# Nanobody variants against a Spongiibacteraceae response regulator receiver protein

The target is a response regulator receiver protein from Spongiibacteraceae.

Target sequence: MTETRSPSFWIVDDSKADRIIFKETLSRLGTQLRLREIDDGEILLNELDHKKNGELPDVIFLDISMRRMNGKSALQFIREDKRYDHIYIVMQTVSYRERSECIALGADAFISKSTNFNSYLKKLAAVISDWREGA

Starting nanobody, numbered sequentially rather than by an antibody scheme: EVQLVESGGGLVQAGGSLRLSCAASGFAVSTAVNDWYRQAPGKQRVVVASISGSGGTVYSNSVKGRFTISRDNAKNTVYLQMNSLKPEDTAVYYCAALKWIRREGQFIEYWGQGTQVTVSS

The predicted pose of the binder on its target:
């Protein structure tokens, strides 16, 4: 039997409303986890740089459209640094058309945000399942 | 290759029960969101129950309290226990699996062939 510790997830999105929706969706999935909220790409990169190995997240959910640093730029910085190669990165946006670029930049998954709560819940669940399979 | 094979359908009297099985191959059911859909004659296919990899479940209002979705990871099988069946539950029942496929960079939904459930009054 594999012992498990609570996964560490970071949600990076400058929209408080979207972070609330994410948290509600996550609670419906019933997974015990540690969640950190970050609202700025530069804060994200600074937090990663100051964390020791045991403190790094397992999964980052990263919104593309953020005012100070967009998520694609943050993704590029993260993937250029080998310290973070193990971090599973899920890109989120309202538009599906950025999917191919995000994957090419090294994202592990991509979710288009939706006002349909059940669709978002199912996609989030499927992406988390992919992360678990690879972990 | 991915396959989903439904079984357990049939003819049953109203008020009775059936258990549908969906045997999966080519992926572990614990790694997907698994659904049961149904399509009644002349109607659109609609979801009736879903179970996530972590075990969370969602039901449509028309079946809530009567149907139970479950999963056996060791047998790689998803079940739909259907109780208190009504003639309105008559439909072809499909299992489906939603996965994020990293190599394809997209969600892919896999479908079974369907199994007929007929509830007589």
């Amino acid at each position: 039997m594999t012992e498990t510790r609570s996964p560490s997830f970071w949600i990076v999105d400058d929209s408080k409303a979207d972070r609330i929706i994410f948290k509600e969706t996550l609670s419906r999935l019933g997974t015990q986890l540690r969640l950190r909220e970050i609202d700025d790409g530069e804060i994200l990169l600074n937090e990663l740089d100051h964390k020791k190995n045991g403190e790094l997240p397992d999964v980052i959910f990263l919104d593309i459209s953020m005012r100070r640093m967009n998520g694609k730029s943050a993704l590029q910085f993260i993937r250029e640094d080998k310290r973070y190669d193990h971090i599973y990165i899920v890109m989120q946006t309202v538009s599906y058309r950025e999917r191919s670029e995000c994957i090419a930049l090294g994202a592990d998954a991509f979710i288009s945000k939706s006002t349909n709560f059940n669709s978002y819940l199912k996609k989030l669940a499927a992406v988390i399942s992919d992360w678990r399979e690879g972990a | 290759e991915v396959q989903l094979v439904e079984s357990g359908g049939g003819l049953v009297q109203a008020g009775g029960s059936l258990r549908l099985s969906c045997a999966a191959s080519g992926f572990a059911v614990s790694t997907a969101v698994n659904d049961w859909y149904r399509q009644a004659p002349g109607k659109q296919r609609v979801v009736v129950a879903s179970i996530s990899g972590s075990g969370g479940t969602v039901y449509s209002n028309s079946v809530k309290g009567r149907f139970t979705i479950s999963r056996d990871n060791a047998k790689n099988t998803v079940y739909l226990q259907m109780n208190s069946l009504k003639p309105e539950d008559t439909a072809v029942y499909y299992c489906a699996a939603l996965k994020w496929i990293r190599r394809e960079g997209q969600f892919i939904e896999y479908w079974g062939q369907g199994t007929q459930v007929t509830v007589s009054s």

All structures and effects on binding described here are computed predictions, not laboratory measurements.

## The CDR3 aromatics and neighbouring loops

The first mutant is Phe107→Leu in the binder's CDR3, and predicted affinity falls sharply against the starting design, our initial reference. The phenylalanine rests on target Lys123, Ala126 and Val127, along one face of a helix. With leucine there is no reliable bound structure. Leucine is still hydrophobic, so the likely problem is size and shape: it covers less of the helix than a flat ring does.

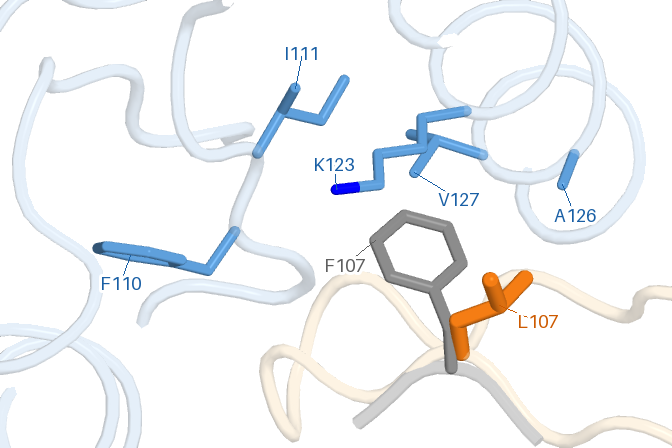
Phe107→Leu overlaid on the reference pose near target Lys123, Ala126 and Val127, with the old side chain gray, the new one orange and target residues blue. Here and below, any dashes link polar atoms that lie close in one sampled model; some don't hold up in repeat predictions, and the text doesn't count them.

Ser30→Leu in CDR1 comes paired with Lys99→Tyr in CDR3. Predicted affinity falls steeply. Binder Ser30 only grazes target Ser129, whereas binder Lys99 forms a salt bridge with target Glu133, which neutral tyrosine cannot reproduce. That lost charge pair is the natural suspect, but the mutant's placement is uncertain and the edits are not separated.

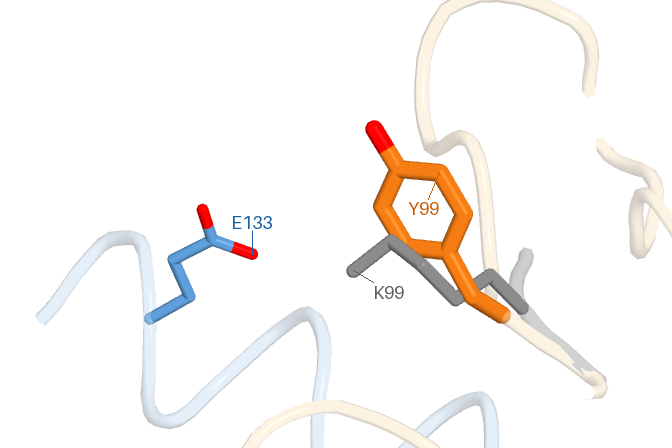
Lys99→Tyr overlaid on the reference pose beside target Glu133.

With Gly53→Leu in CDR2 and Gln106→Met in CDR3, predicted affinity again falls a long way. Both original residues make only light contact, the glycine with target Ser129 and Arg132, the glutamine with target Tyr96 and Arg99. No convincing complex emerges, and such faint contacts explain little. Possibly leucine has no room where glycine lies close to the helix.

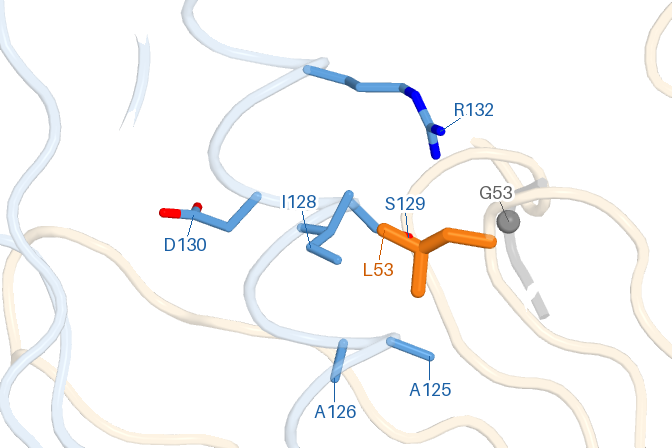
Gly53→Leu superimposed on the reference pose near target Ser129 and Arg132.

The next mutant combines Asp35→His, Ser54→Trp and Phe107→Leu, and its predicted affinity falls far below the reference. In CDR1, Asp35 normally pairs with target Lys122, and in CDR2, Ser54 hydrogen-bonds to the backbone of target Leu29. Histidine removes the negative charge, and tryptophan replaces a small hydroxyl group with a bulky ring. The binding mode is unresolved, but Leu107 does that alone, so we learn little about the other two edits.

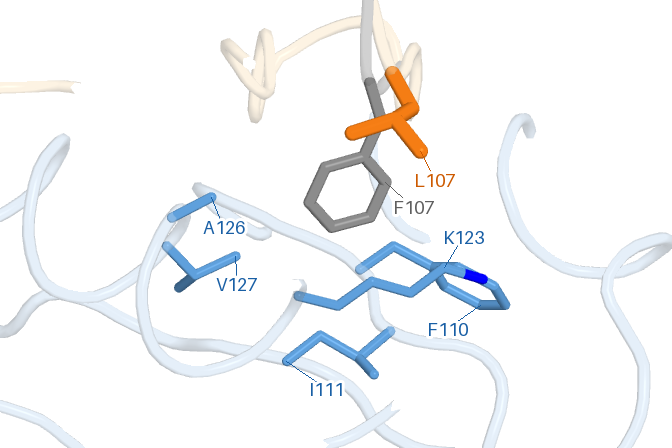
Phe107→Leu from this mutant, placed on the reference pose by target Lys123, Ala126 and Val127.

Thr31→Asn, Ser50→Pro and Trp100→Leu together bring a large fall in predicted affinity. In the reference, binder Thr31 leans on target Glu133 and binder Ser50 brushes target Lys122. Trp100 in CDR3 does much more, nestling against target Ile103, Ala109, Phe110, Val127 and Asp130 and hydrogen-bonding to the backbone of target Asp108. Leucine has neither the indole's breadth nor its NH donor, and proline may distort the start of CDR2. Either could explain why the mutant finds no clear position on the target.

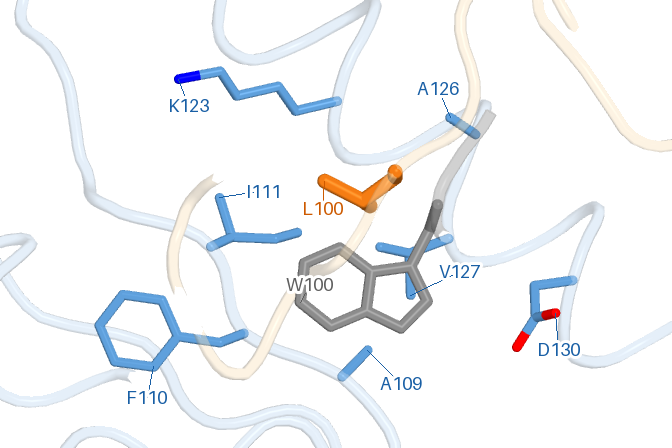
Trp100→Leu overlaid on the reference pose among target Ala109, Phe110, Val127 and Asp130.

## The CDR2 flank and the charged contacts

Val58→Ile in CDR2 is paired with Glu104→Leu in CDR3, and predicted affinity rises sharply. The valine has no consistent partner, while isoleucine, one carbon larger, reaches target Leu121 for a hydrophobic contact. Binder position 104 only skims target Arg99 before and after, and binder Leu98 gains contact with target Lys123. The added packing plausibly helps, though this pair cannot show how the benefit divides. Both edits carry forward into the new reference.

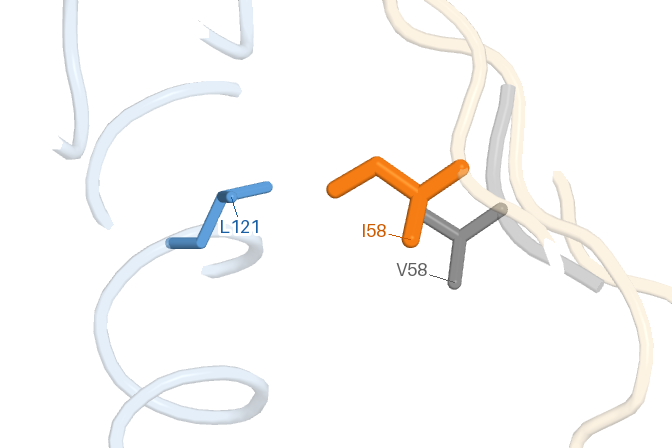
Val58→Ile beside target Leu121.

For Val33→Ile, Trp100→Tyr and Arg102→Glu, predicted affinity falls heavily. Val33 in CDR1 fits against target Lys122, Ala125 and Ala126, where extra bulk may crowd the helix. Tyrosine keeps a ring at binder position 100 but may miss the bond to target Asp108. Arg102 in CDR3 forms a salt bridge with target Asp130, so glutamate would set like charges side by side. Without a dependable model of the complex, all three remain suspects.

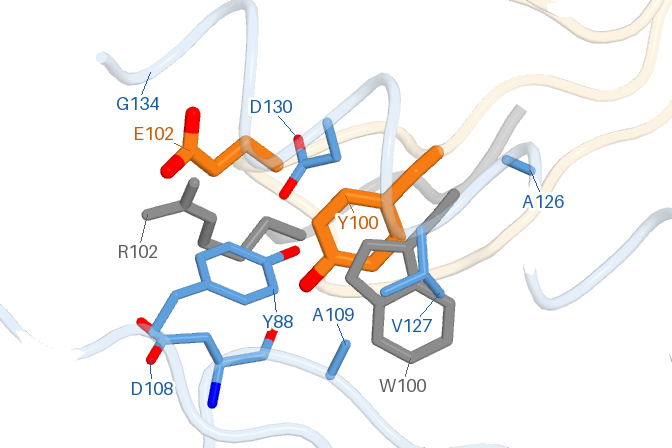
Trp100→Tyr and Arg102→Glu superimposed on the reference pose near target Tyr88, Asp108 and Asp130.

Ser50→Tyr with Glu109→Arg also makes predicted affinity fall steeply. These binder residues, in CDR2 and CDR3, both lie just within reach of target Lys122, and the mutant cannot be placed with confidence. Tyrosine may be too large here, and arginine brings a positive charge toward the lysine.

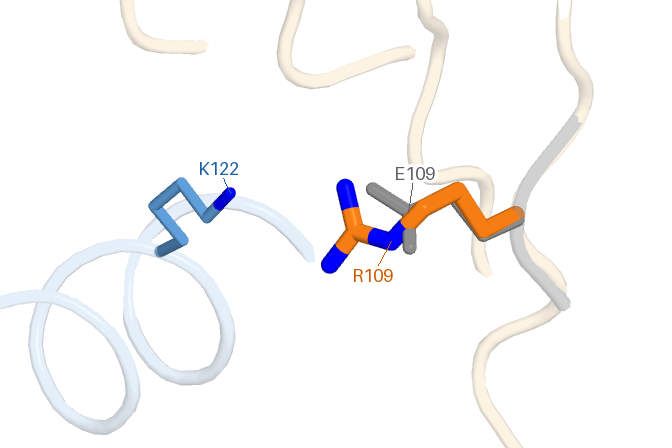
Glu109→Arg placed on the reference pose beside target Lys122.

Thr31→Asn on its own leaves predicted affinity essentially unchanged, and the reference keeps threonine. Either small polar side chain in CDR1 rests against target Glu133. This suggests that the earlier mutant containing this edit suffered from Pro50, Leu100 or both.

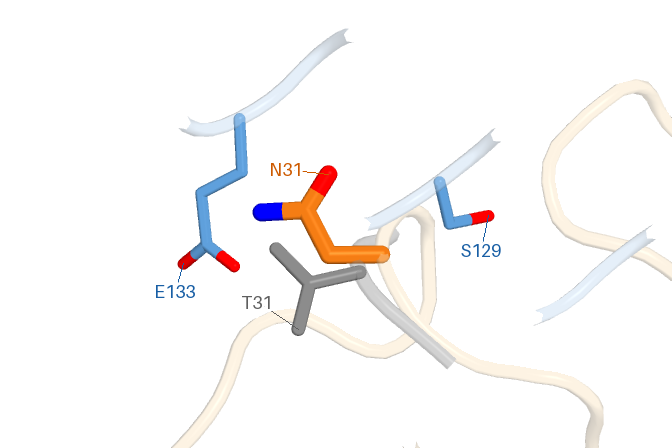
Thr31→Asn near target Ser129 and Glu133.

When Ser52→Asp accompanies Arg102→Ile, predicted affinity falls by a wide margin. Ser52 in CDR2 lightly touches target Leu29 and Ala125, a nonpolar spot where a carboxylate would be costly to bury. Isoleucine, meanwhile, cannot keep the salt bridge to target Asp130. Both explanations are inferences from the reference, since the mutant yields no trustworthy complex.

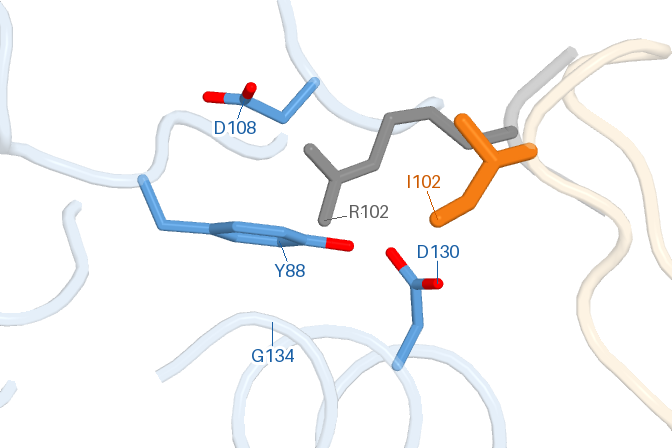
Arg102→Ile overlaid on the reference pose near target Tyr88 and Asp130.

## Loop shape along the target's C-terminal helix

Ser50→Thr, Ile58→Pro and Leu104→Val come next, with a large fall in predicted affinity. Binder Thr50 and Pro58 make no lasting contact, so the light touch on target Lys122 and the packing on target Leu121 both disappear. Binder Val104 still just grazes target Arg99. Elsewhere, binder Val33 loses target Lys122, while binder Gly53 gains a backbone hydrogen bond to target Arg132 and binder Phe107 reaches target Ile111. The nanobody seems to shift, and the new contacts apparently do not repay the losses.

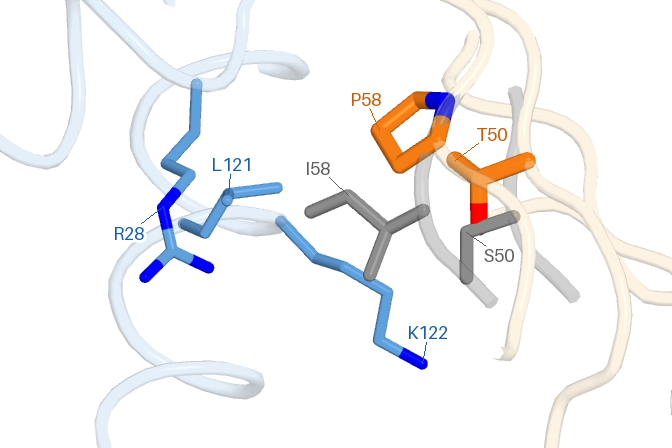
Ile58→Pro and Ser50→Thr with target Arg28, Leu121 and Lys122.

Within CDR3, Leu98→Glu, Arg102→Asp and Phe107→Tyr together make predicted affinity fall sharply. Binder Leu98 lies against target Lys122, Lys123 and Ala126. Glutamate might look suited to the lysines, but leucine probably uses their hydrocarbon stems. Aspartate would face target Asp130, and tyrosine adds a hydroxyl to the ring that covers target Ala126 and Val127. No reliable structure is available to distinguish these effects.

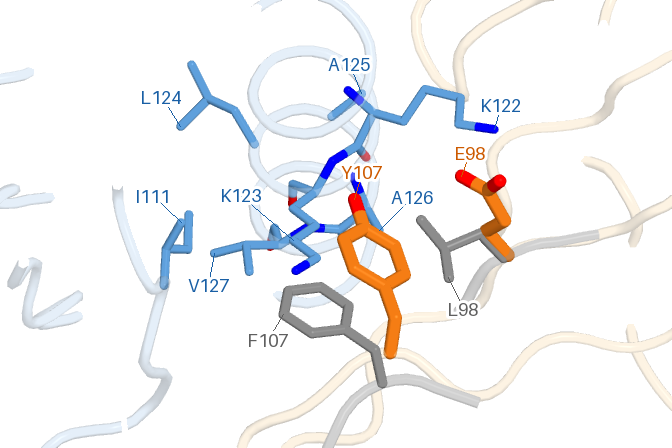
Phe107→Tyr and Leu98→Glu superimposed on the reference pose along target Lys122, Lys123, Ala126 and Val127.

Gly53→Ser is a single edit in CDR2, and predicted affinity falls steeply. The glycine makes only glancing contact with target Ser129, yet serine leaves the binding mode undefined. As the earlier Leu53 mutant also fares badly, this position may have no room for a side chain, or may need a backbone conformation that favors glycine.

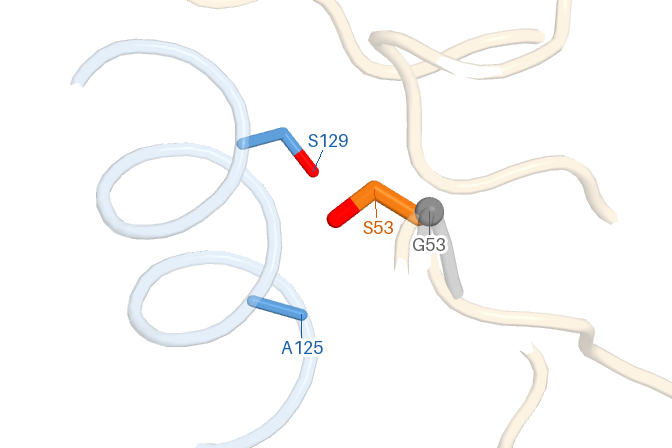
Gly53→Ser placed on the reference pose near target Ala125 and Ser129.

With Trp100→Leu and Gly105→Ser, predicted affinity falls far below the reference. Leucine again gives up the indole's bond to target Asp108 and its broad cover of target Ala109, Phe110, Val127 and Asp130. Binder Gly105 hydrogen-bonds through its backbone to target Arg99, which serine could also do, provided the loop keeps its shape. The mutant's contacts are uncertain, and the tryptophan is the likelier cause without being isolated.

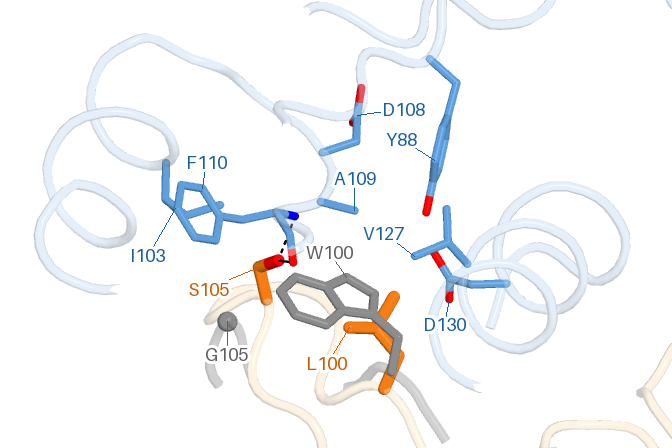
Trp100→Leu and Gly105→Ser with target Asp108, Ala109, Phe110, Val127 and Asp130.

## The surfaces around target Leu29 and Arg99

Ser52→Val in CDR2 gives a large rise in predicted affinity. Where serine only brushes target Leu29 and Ala125, valine packs against both. Binder Trp100 also picks up target Ile103, while binder Ser54 loses a hydrogen bond to target Thr31. The edit stands alone, so it earns the credit, most likely because a compact hydrophobic group suits this nonpolar spot better than a hydroxyl. This mutant becomes the reference.

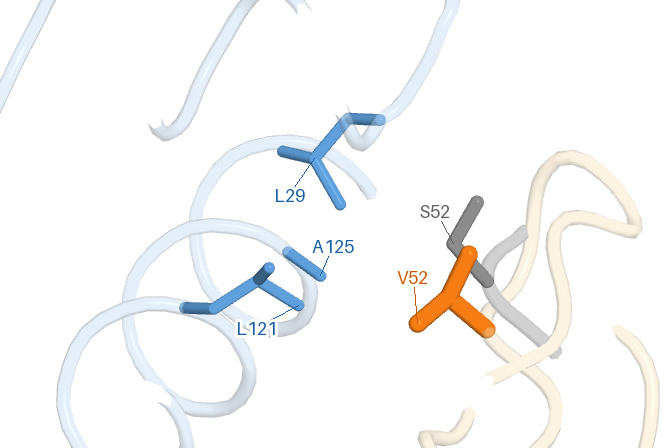
Ser52→Val among target Leu29, Leu121 and Ala125.

Ile58→Val restores the starting residue, and predicted affinity falls. The shorter side chain loses target Leu121 and merely grazes target Arg28, and binder Ser54 loses its bond to the backbone of target Leu29. This isolates a benefit of isoleucine, which stays, and suggests that it contributed to the earlier gain alongside Leu104.

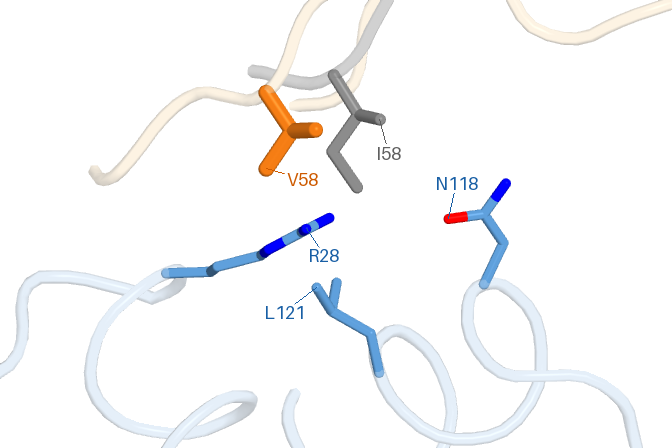
Ile58→Val near target Arg28, Asn118 and Leu121.

Combining Ser54→Asn, Gly56→Pro and Gln106→Glu makes predicted affinity rise. In CDR3, Glu106 keeps glutamine's packing on target Arg99 and adds a salt bridge to it, plus a hydrogen bond to target Tyr96. In CDR2, Pro56 settles against target Leu29 where glycine had no stable contact, while Asn54 gives up the backbone bond to that leucine and only skims target Thr31 and Arg132. Binder Ser50 gains a hydrogen bond to target Lys122, and binder Val52 loses its packing on target Ala125. The charge pair and proline contact plausibly outweigh the losses, and all three edits enter the reference as a group.

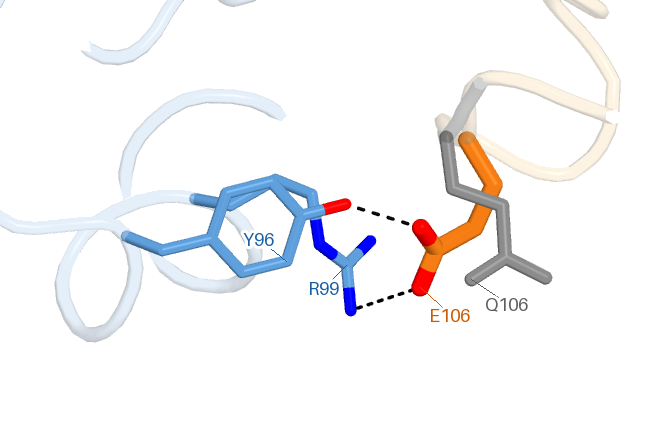
Gln106→Glu beside target Tyr96 and Arg99.

Asp35→Lys with Pro56→Leu produces a steep fall in predicted affinity. Lysine replaces the partner of target Lys122 with a like charge, and leucine removes the rigid ring lying on target Leu29. Repulsion is a reasonable explanation, but there is no credible bound structure and either edit could contribute. Neither is kept.

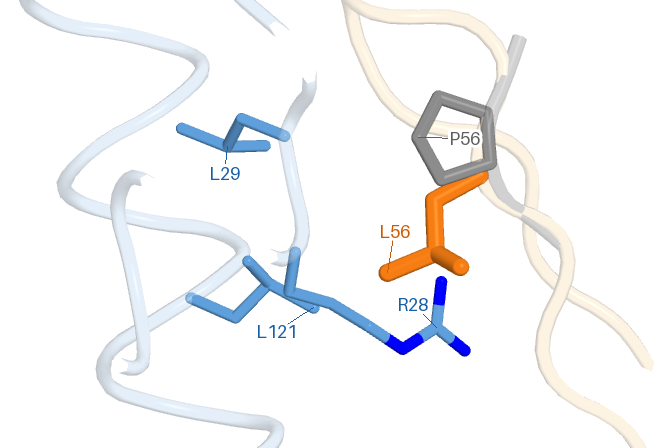
Pro56→Leu overlaid on the reference pose near target Arg28, Leu29 and Leu121.

## The whole interface

The best design carries Ser52→Val, Ser54→Asn, Gly56→Pro, Val58→Ile, Glu104→Leu and Gln106→Glu. Its predicted affinity is far above the start's, and its interface is modelled with confidence.

Final sequence: EVQLVESGGGLVQAGGSLRLSCAASGFAVSTAVNDWYRQAPGKQRVVVASIVGNGPTIYSNSVKGRFTISRDNAKNTVYLQMNSLKPEDTAVYYCAALKWIRRLGEFIEYWGQGTQVTVSS

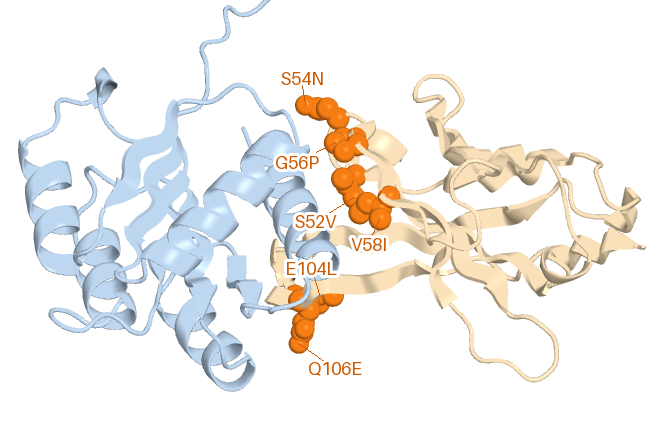
The final complex, with the target pale blue, the binder pale orange and side chains that differ from the start as orange spheres.

The predictions favor a binder with a hydrophobic centre on the target's C-terminal helix and adjacent strand: Phe107 and Trp100, supported by Leu98 and Val33. In CDR2 they favor valine at 52 against target Leu29, glycine at 53, and isoleucine at 58, which meets target Leu121 in earlier models and target Asn118 in the final one. Single edits support the choices at 52, 53, 58 and 107. The others, including Pro56, rest on contacts and combined edits.

Around that centre, the models favor complementary charges: binder Asp35 with target Lys122, binder Lys99 with target Glu133, binder Arg102 with target Asp130, and binder Glu106 with target Arg99. Binder position 31 accepts threonine or asparagine, while every mutant that replaces Ser50 fares badly, always alongside other edits. For predicted affinity, avoid shrinking the aromatics, removing or reversing the paired charges, shortening Ile58, or adding a side chain at Gly53.